Side-chain swaps in a minibinder against a Bacteroidota response regulator

The target was a response regulator from Bacteroidota, possibly a single domain of the full protein, and the binder was a helical chain of 86 residues.

Target sequence: MNKPIYNLLLADDDEDDCIFFKEALDELSLPVNLVTVNDGVELMRFLDVNVLDNLPDILFLDLNMPRKNGYECLTEIKAVKELSGLPVVIFSTSLDSEIVNLMYEKGAVFYIRKPGDFAKLKKVIGEAFAKATVNNFKQPAREQFILQP

Starting binder: MPKRSRRSARAELDEALQKLRELAEAVKDPEFRNNDARFEQAESQFDRYVFFIYHFPDIRALLSEADKEEIDALLREIKRAKRARR

Folding the sequences together gives this model.
Amino acid sequence: MNKPIYNLLLADDDEDDCIFFKEALDELSLPVNLVTVNDGVELMRFLDVNVLDNLPDILFLDLNMPRKNGYECLTEIKAVKELSGLPVVIFSTSLDSEIVNLMYEKGAVFYIRKPGDFAKLKKVIGEAFAKATVNNFKQPAREQFILQP
Amino acid sequence: MPKRSRRSARAELDEALQKLRELAEAVKDPEFRNNDARFEQAESQFDRYVFFIYHFPDIRALLSEADKEEIDALLREIKRAKRARR
């Protein structure tokens, strides 16, 4: 039912964002291992290599990445049967309503606007993890899709 | 998100790419990028045009490798400008 350790994957090309994300997880003392990839091509390769045995429990996906952006990645993930069940949390700089609605329609679990300070980052990451684990990583109703600190 | 027009997918792609170039050029000006409202609007508009290009299959199918490299370079300009803000 619950796992002793969850495997989180972060896809984000911003080195500072990756560092802050890791620091937030460490301060929350969540039972997680974090792997990071820094562009969409690396992400899809990581998923392909691990698809049979070692898929992560949840992916935090930045939309603005080079070589292959987060929209392309989400579309490809949901098109591959073995990957389509991977829970995806969108982690983006904006709350454009059409983008948010489309990410929901594509099957993302949560949409998070990247917060501007570390305290808010910890709060939203903790909330996302707690809600995802309680709901077995299923997509919630649209009214609960956007998480804000 | 920008709305589709009756123009060809090529014309719509070219216009979207031109908008991305204009946004990346605008953020090079320190007065522009250090105005929080202007910079945030430019980021939002940039995101919307990138999404537009990749959302519609007929437009996306026209992207050359050179186009993708240009979009990546323009994104790097936006990110560089964000880090340079005071």
């Amino acid at each position: 039912m619950n796992k002793p350790i969850y495997n989180l994957l972060l896809a984000d090309d911003d080195e500072d964002d990756c560092i802050f994300f890791k620091e937030a997880l460490d301060e929350l003392s969540l039972p997680v291992n974090l792997v990071t990839v820094n562009d969409g091509v690396e992400l899809m390769r990581f998923l392909d290599v691990n698809v049979l045995d070692n898929l992560p429990d949840i992916l935090f996906l930045d939309l603005n990445m080079p070589r292959k952006n987060g929209y392309e990645c989400l579309t490809e993930i949901k098109a591959v049967k073995e990957l389509s069940g991977l829970p995806v949390v969108i982690f983006s700089t904006s709350l454009d309503s059409e983008i948010v609605n489309l990410m929901y329609e594509k099957g993302a679990v949560f949409y998070i606007r990247k917060p501007g300070d570390f305290a808010k980052l910890k709060k939203v990451i903790g909330e996302a993890f707690a809600k995802a684990t309680v709901n077995n990583f299923k997509q919630p109703a649209r009214e609960q899709f956007i998480l804000q600190p | 998100m920008p709305k589709r027009s009756r123009r060809s997918a090529r014309a719509e792609l070219d216009e979207a790419l031109q908008k991305l170039r204009e946004l990346a050029e605008a953020v090079k000006d320190p007065e522009f990028r250090n105005n929080d409202a202007r910079f945030e609007q430019a980021e939002s508009q940039f995101d919307r045009y990138v999404f537009f290009i990749y959302h519609f299959p007929d437009i996306r199918a026209l992207l050359s490798e050179a186009d993708k490299e240009e979009i990546d370079a323009l994104l790097r300009e936006i990110k560089r400008a964000k880090r340079a803000r005071r």

The site on the target comprised loops bearing Asp13, Asp14, Asp62 to Asn69, Thr93, Ser94 and Asp96, helical residues including Asp16, Tyr71, Glu72, Glu98, Ile99, Leu102 and Met103, and Arg113 on a strand. All structures were computed, and every effect came from comparing modelled interfaces rather than from measurement. Each design was built on, and compared with, the best one so far, called the incumbent.

The first design carried D72Q in binder helix 5, where the aspartate lay against target Pro66 and hydrogen-bonded to the backbone of Arg67. Predicted binding after the swap was weaker. The binder could not be placed reliably, perhaps because a longer, neutral side chain suited that backbone less well.

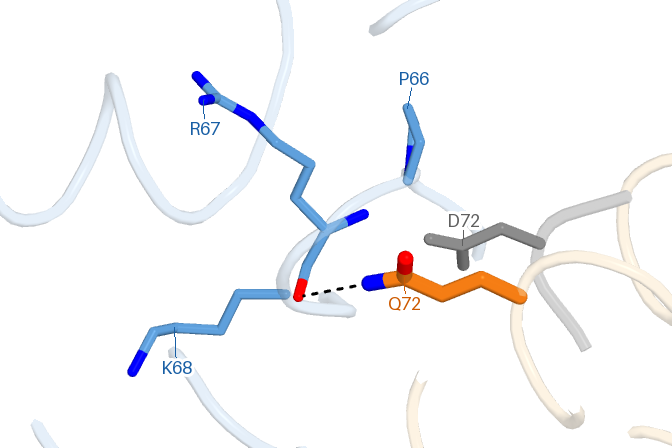
D72Q near target Pro66, Arg67 and Lys68, with the old side chain gray, the new one orange and target residues blue. Only one of the repeated predictions is pictured each time, with dashes for its possible hydrogen bonds; only those that persist from model to model count as bonds in the text.

Y54F removed the hydroxyl from a helix 3 tyrosine that rested on target Glu72. Under this swap, the modelled interface became neither stronger nor weaker, and the incumbent stayed. Phenylalanine kept the contact, suggesting that the hydroxyl was dispensable.

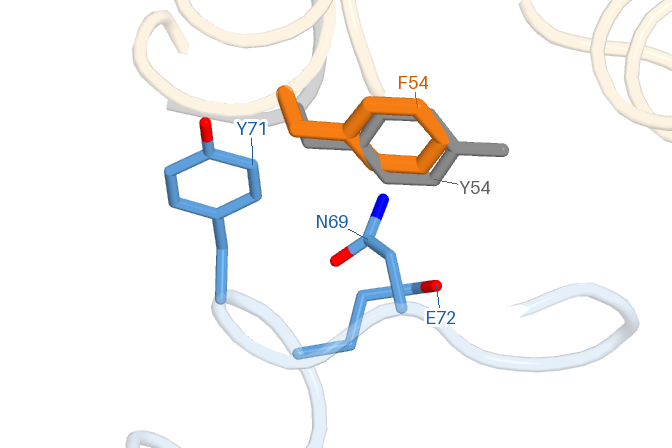
Y54F near target Asn69, Tyr71 and Glu72.

Y54E put an acid in place of that same ring beside target Glu72. The change in predicted affinity was sharply downward. No trustworthy pose emerged; lost ring packing and repulsion between the glutamates were plausible causes.

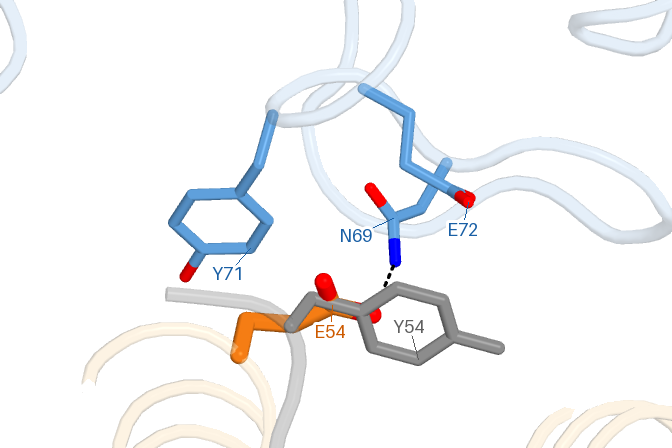
Y54E near target Asn69, Tyr71 and Glu72.

D72T replaced the aspartate that met target Pro66 and Arg67. With it, the design was expected to rank below the incumbent as a binder. Its placement was uncertain, and since threonine is short, the missing carboxylate seemed a likelier explanation than length alone.

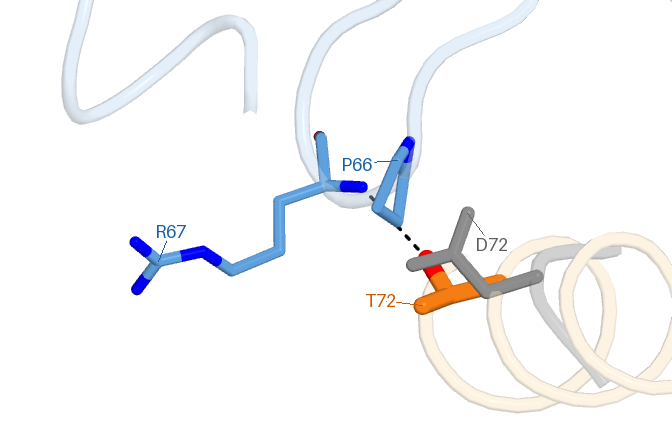
D72T near target Pro66 and Arg67.

M1N altered the binder's first residue, which sat in a loop and touched target Glu98. Computed binding was about the same, and the swap was not kept. Asparagine found no lasting partner, so the methionine contact had probably contributed little.

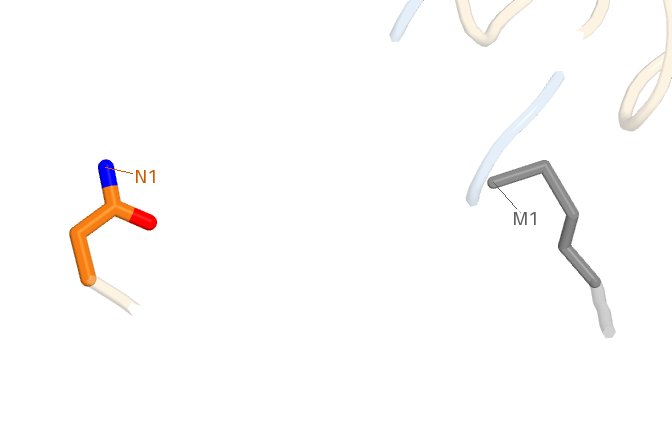
M1N, with the old binder laid onto the new pose and no target residue close enough to draw.

D47T changed a helix 3 aspartate that hydrogen-bonded to target Asn64 and Thr93. The modelled interface became stronger, and this design became the incumbent. Threonine kept the bond to Asn64, gave up Thr93 and packed against Ile99. Binder Arg48 also reached Ile99, and Tyr54 and His55 settled against target Tyr71, although Met1 lost its packing on Glu98 and His55 its packing on Leu102. A hydroxyl paired with a methyl group apparently suited this border between polar and nonpolar surface.

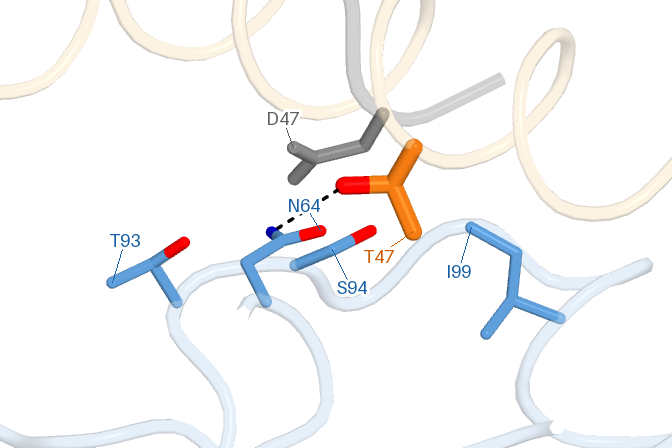
D47T near target Asn64, Thr93, Ser94 and Ile99.

L75Y enlarged a helix 5 leucine that lay against target Asn64 and Met65. Predicted affinity fell steeply. The model gave no dependable arrangement, possibly because the ring was too bulky to sit against this loop.

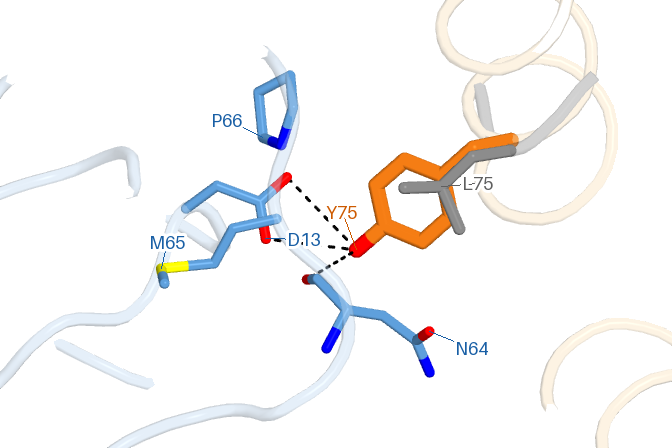
L75Y near target Asp13, Asn64, Met65 and Pro66.

M1G and L75V were made together. In the incumbent, Met1 touched target Leu102 and bonded through its backbone to Glu98, while Leu75 covered Asn64 and Met65. The design was predicted to rank far below the incumbent. Its docking was unresolved, and although both swaps removed nonpolar surface, neither could be blamed individually.

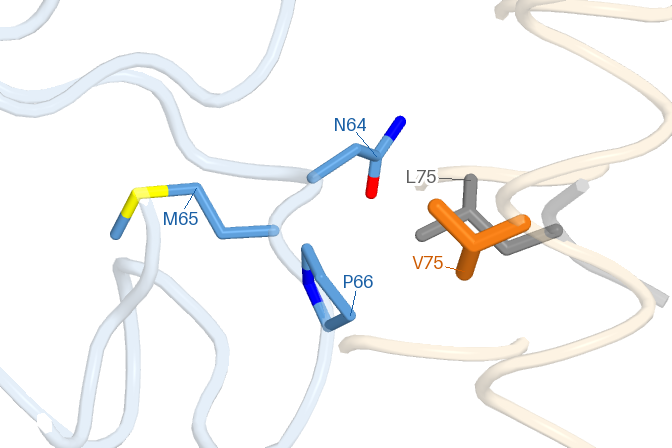
L75V near target Asn64, Met65 and Pro66.

The next design combined M1F, at the residue meeting target Glu98 and Leu102, with K68R, at a helix 5 lysine that had no consistent partner. Predicted binding was stronger, and both swaps were carried forward. Phe1 preserved the methionine's contacts, while Arg68 added a hydrogen bond to the backbone of target Arg67 and a salt bridge to Glu72. Arginine's broad guanidinium group offered a possible explanation, but the swaps were not tested separately.

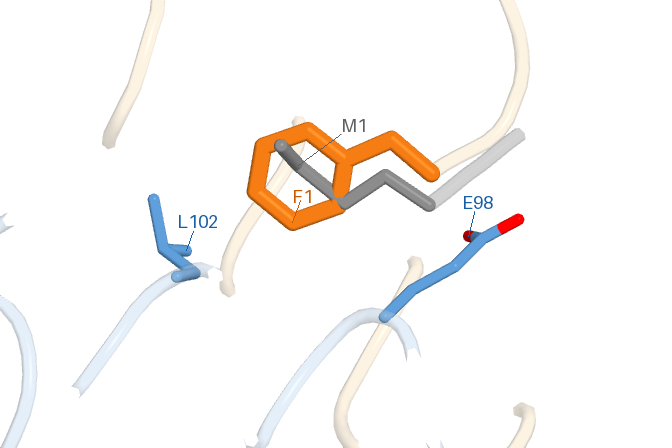
M1F near target Glu98 and Leu102.

F51Y added a hydroxyl to a helix 3 ring nestled among target Leu63, Asn69, Tyr71 and Met103. Under this swap, the computed interface weakened. Tyrosine kept those neighbours, reached Leu102 and formed backbone hydrogen bonds with Leu63 and Tyr71, but binder His55 no longer packed against Tyr71. The new bonds may not have repaid the cost of burying a larger, more polar group.

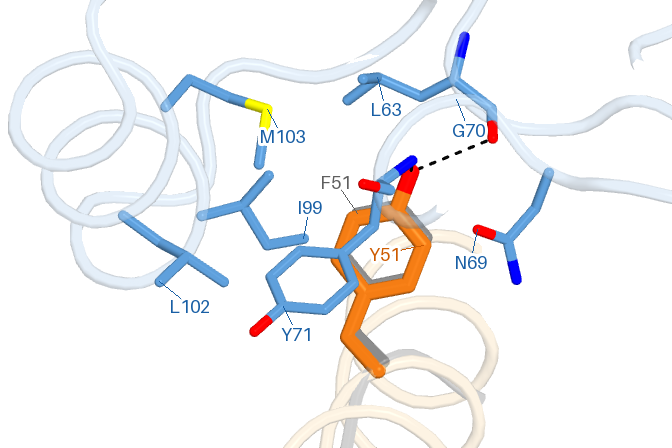
F51Y near target Leu63, Asn69, Tyr71, Ile99, Leu102 and Met103.

D72F placed an aromatic ring where aspartate engaged target Pro66 and the Arg67 backbone. Predicted affinity dropped sharply. No reliable complex was obtained, consistent with a need for the carboxylate and perhaps with crowding by the ring.

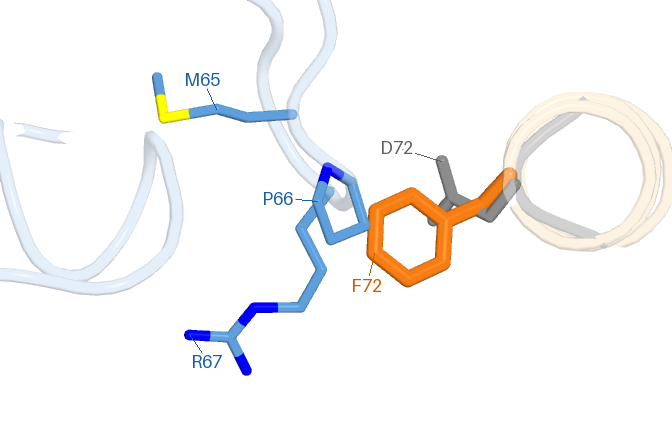
D72F near target Met65, Pro66 and Arg67, with the variant laid onto the earlier design's pose.

T47N exchanged the threonine that bonded to target Asn64 and touched Ile99. The design was expected to rank far below the incumbent. Asparagine retained the hydrogen bond but not the Ile99 contact. Binder His55 regained Leu102, whereas Phe1 lost Glu98 and Leu102, and Glu40 lost a salt bridge to target Arg113. Like the original aspartate, asparagine lacked the methyl group that appeared to matter here.

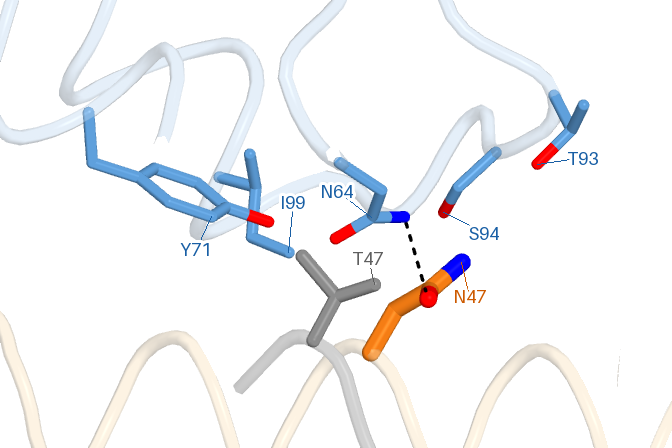
T47N near target Asn64, Tyr71, Thr93, Ser94 and Ile99.

Y54F was then made in the current incumbent, whose tyrosine touched target Tyr71 as well as Glu72. Predicted binding was stronger, and the swap was retained. Phenylalanine had the same partners, so the contacts did not explain the gain. A swap that had been neutral earlier seemed to depend on its background.

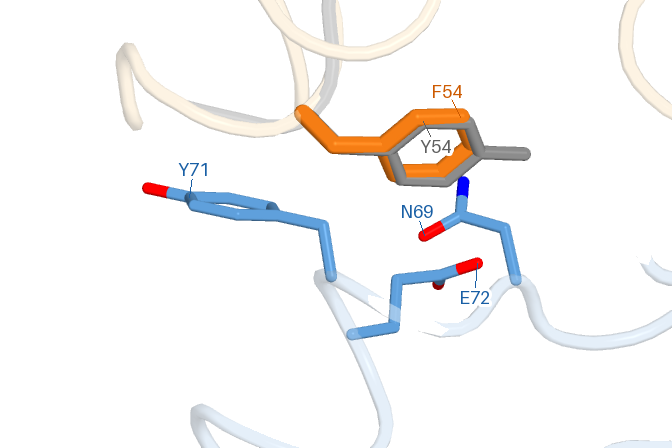
Y54F near target Asn69, Tyr71 and Glu72.

F54H and L75S together introduced polar side chains where the binder packed against target Tyr71 and Glu72 and against Asn64 and Met65, respectively. The modelled interface became much weaker. His54 kept its packing and added a hydrogen bond to Glu72, but Ser75 made no persistent contact, and binder Arg68 lost its bond to the Arg67 backbone. Uncovering the target loop was a plausible cause, though the histidine could also have contributed.

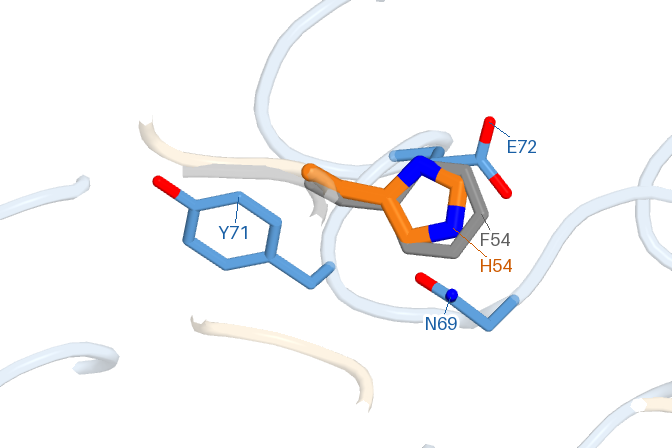
F54H near target Asn69, Tyr71 and Glu72.

R48M was paired with D72W. Binder Arg48 had formed a salt bridge with target Asp96 and leaned on Ile99, while Asp72 had held Pro66 and Arg67. Computed affinity fell steeply. The binder adopted a different pose, with Met48 disengaged and Trp72 lying against target Phe20, Asp117, Phe118 and Leu121 and bonding to the Pro115 backbone. Removing both polar anchors may have dislodged it, but their shares could not be separated.

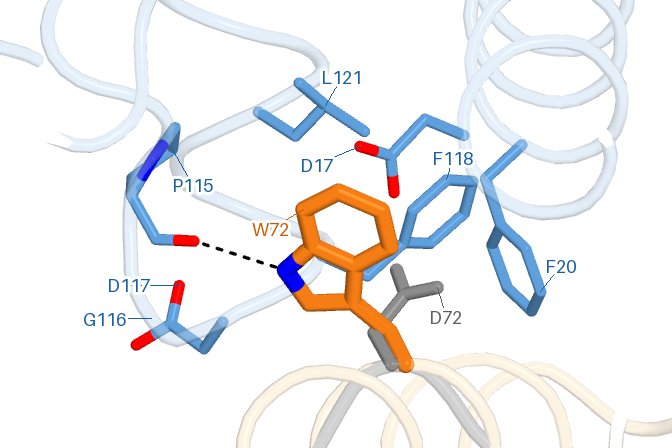
D72W near target Phe20, Pro115, Asp117, Phe118 and Leu121, with the old binder laid onto the new pose.

F51L shrank the side chain then surrounded by target Leu63, Asn69, Tyr71, Leu102 and Met103. The design was predicted to rank above the incumbent and replaced it. Leucine touched only Tyr71 and Ile99, and binder Ser44 stopped packing against Asp96, but binder Arg83 gained salt bridges to target Asp14 and Asp16. The smaller residue may have let the binder seat differently, bringing helix 5 toward those acids.

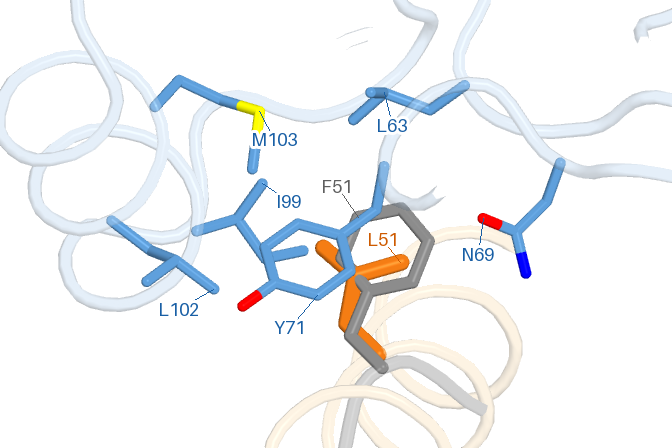
F51L near target Leu63, Asn69, Tyr71, Ile99, Leu102 and Met103.

A37R changed a helix 3 alanine that had no regular contact with the target. Predicted binding was about the same, and the incumbent stood. The arginine found no partner either, and the salt bridges of binder Arg83 disappeared without an evident penalty, casting doubt on their importance.

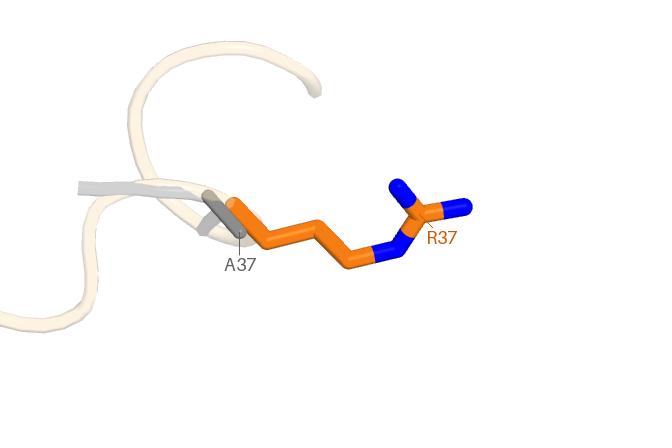
A37R, with no target residue close enough to draw.

The best design overall carried M1F, D47T, F51L, Y54F and K68R. Its interface was modelled with confidence, and its predicted binding was far better than that of the starting binder.

Final binder: FPKRSRRSARAELDEALQKLRELAEAVKDPEFRNNDARFEQAESQFTRYVLFIFHFPDIRALLSEADREEIDALLREIKRAKRARR

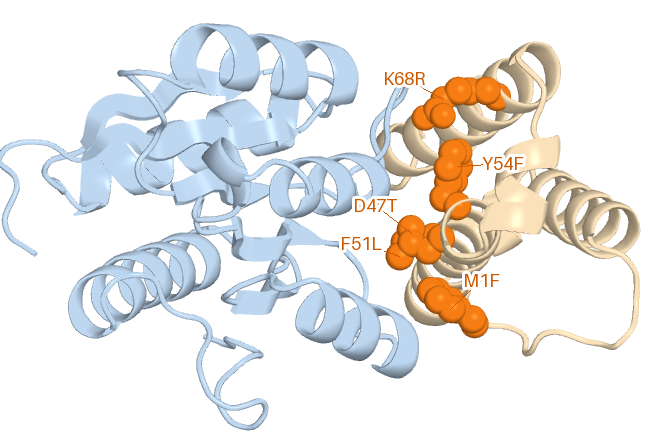
The final complex, with the target pale blue, the binder pale orange and side chains that differ from the start as orange spheres.

The predictions favored a compact, largely nonpolar face on binder helix 3: threonine at 47 to span target Asn64 and Ile99, leucine at 51 against Tyr71 and Ile99, and phenylalanine at 54 against Tyr71 and Glu72. On helix 5 they favored keeping Asp72 at the target's Pro66 and Arg67, and Leu75 over Asn64 and Met65. Phe1 and Arg68 were favored as a pair. Around this core, binder Arg48, Arg60, Arg68, Lys79 and Arg83 met target acids and Glu40 met Arg113, although none of these was varied alone. The predictions argued against every tested replacement of Asp72, asparagine at 47, tyrosine at 51 or 75, and glutamate at 54, and less certainly against shrinking Leu75.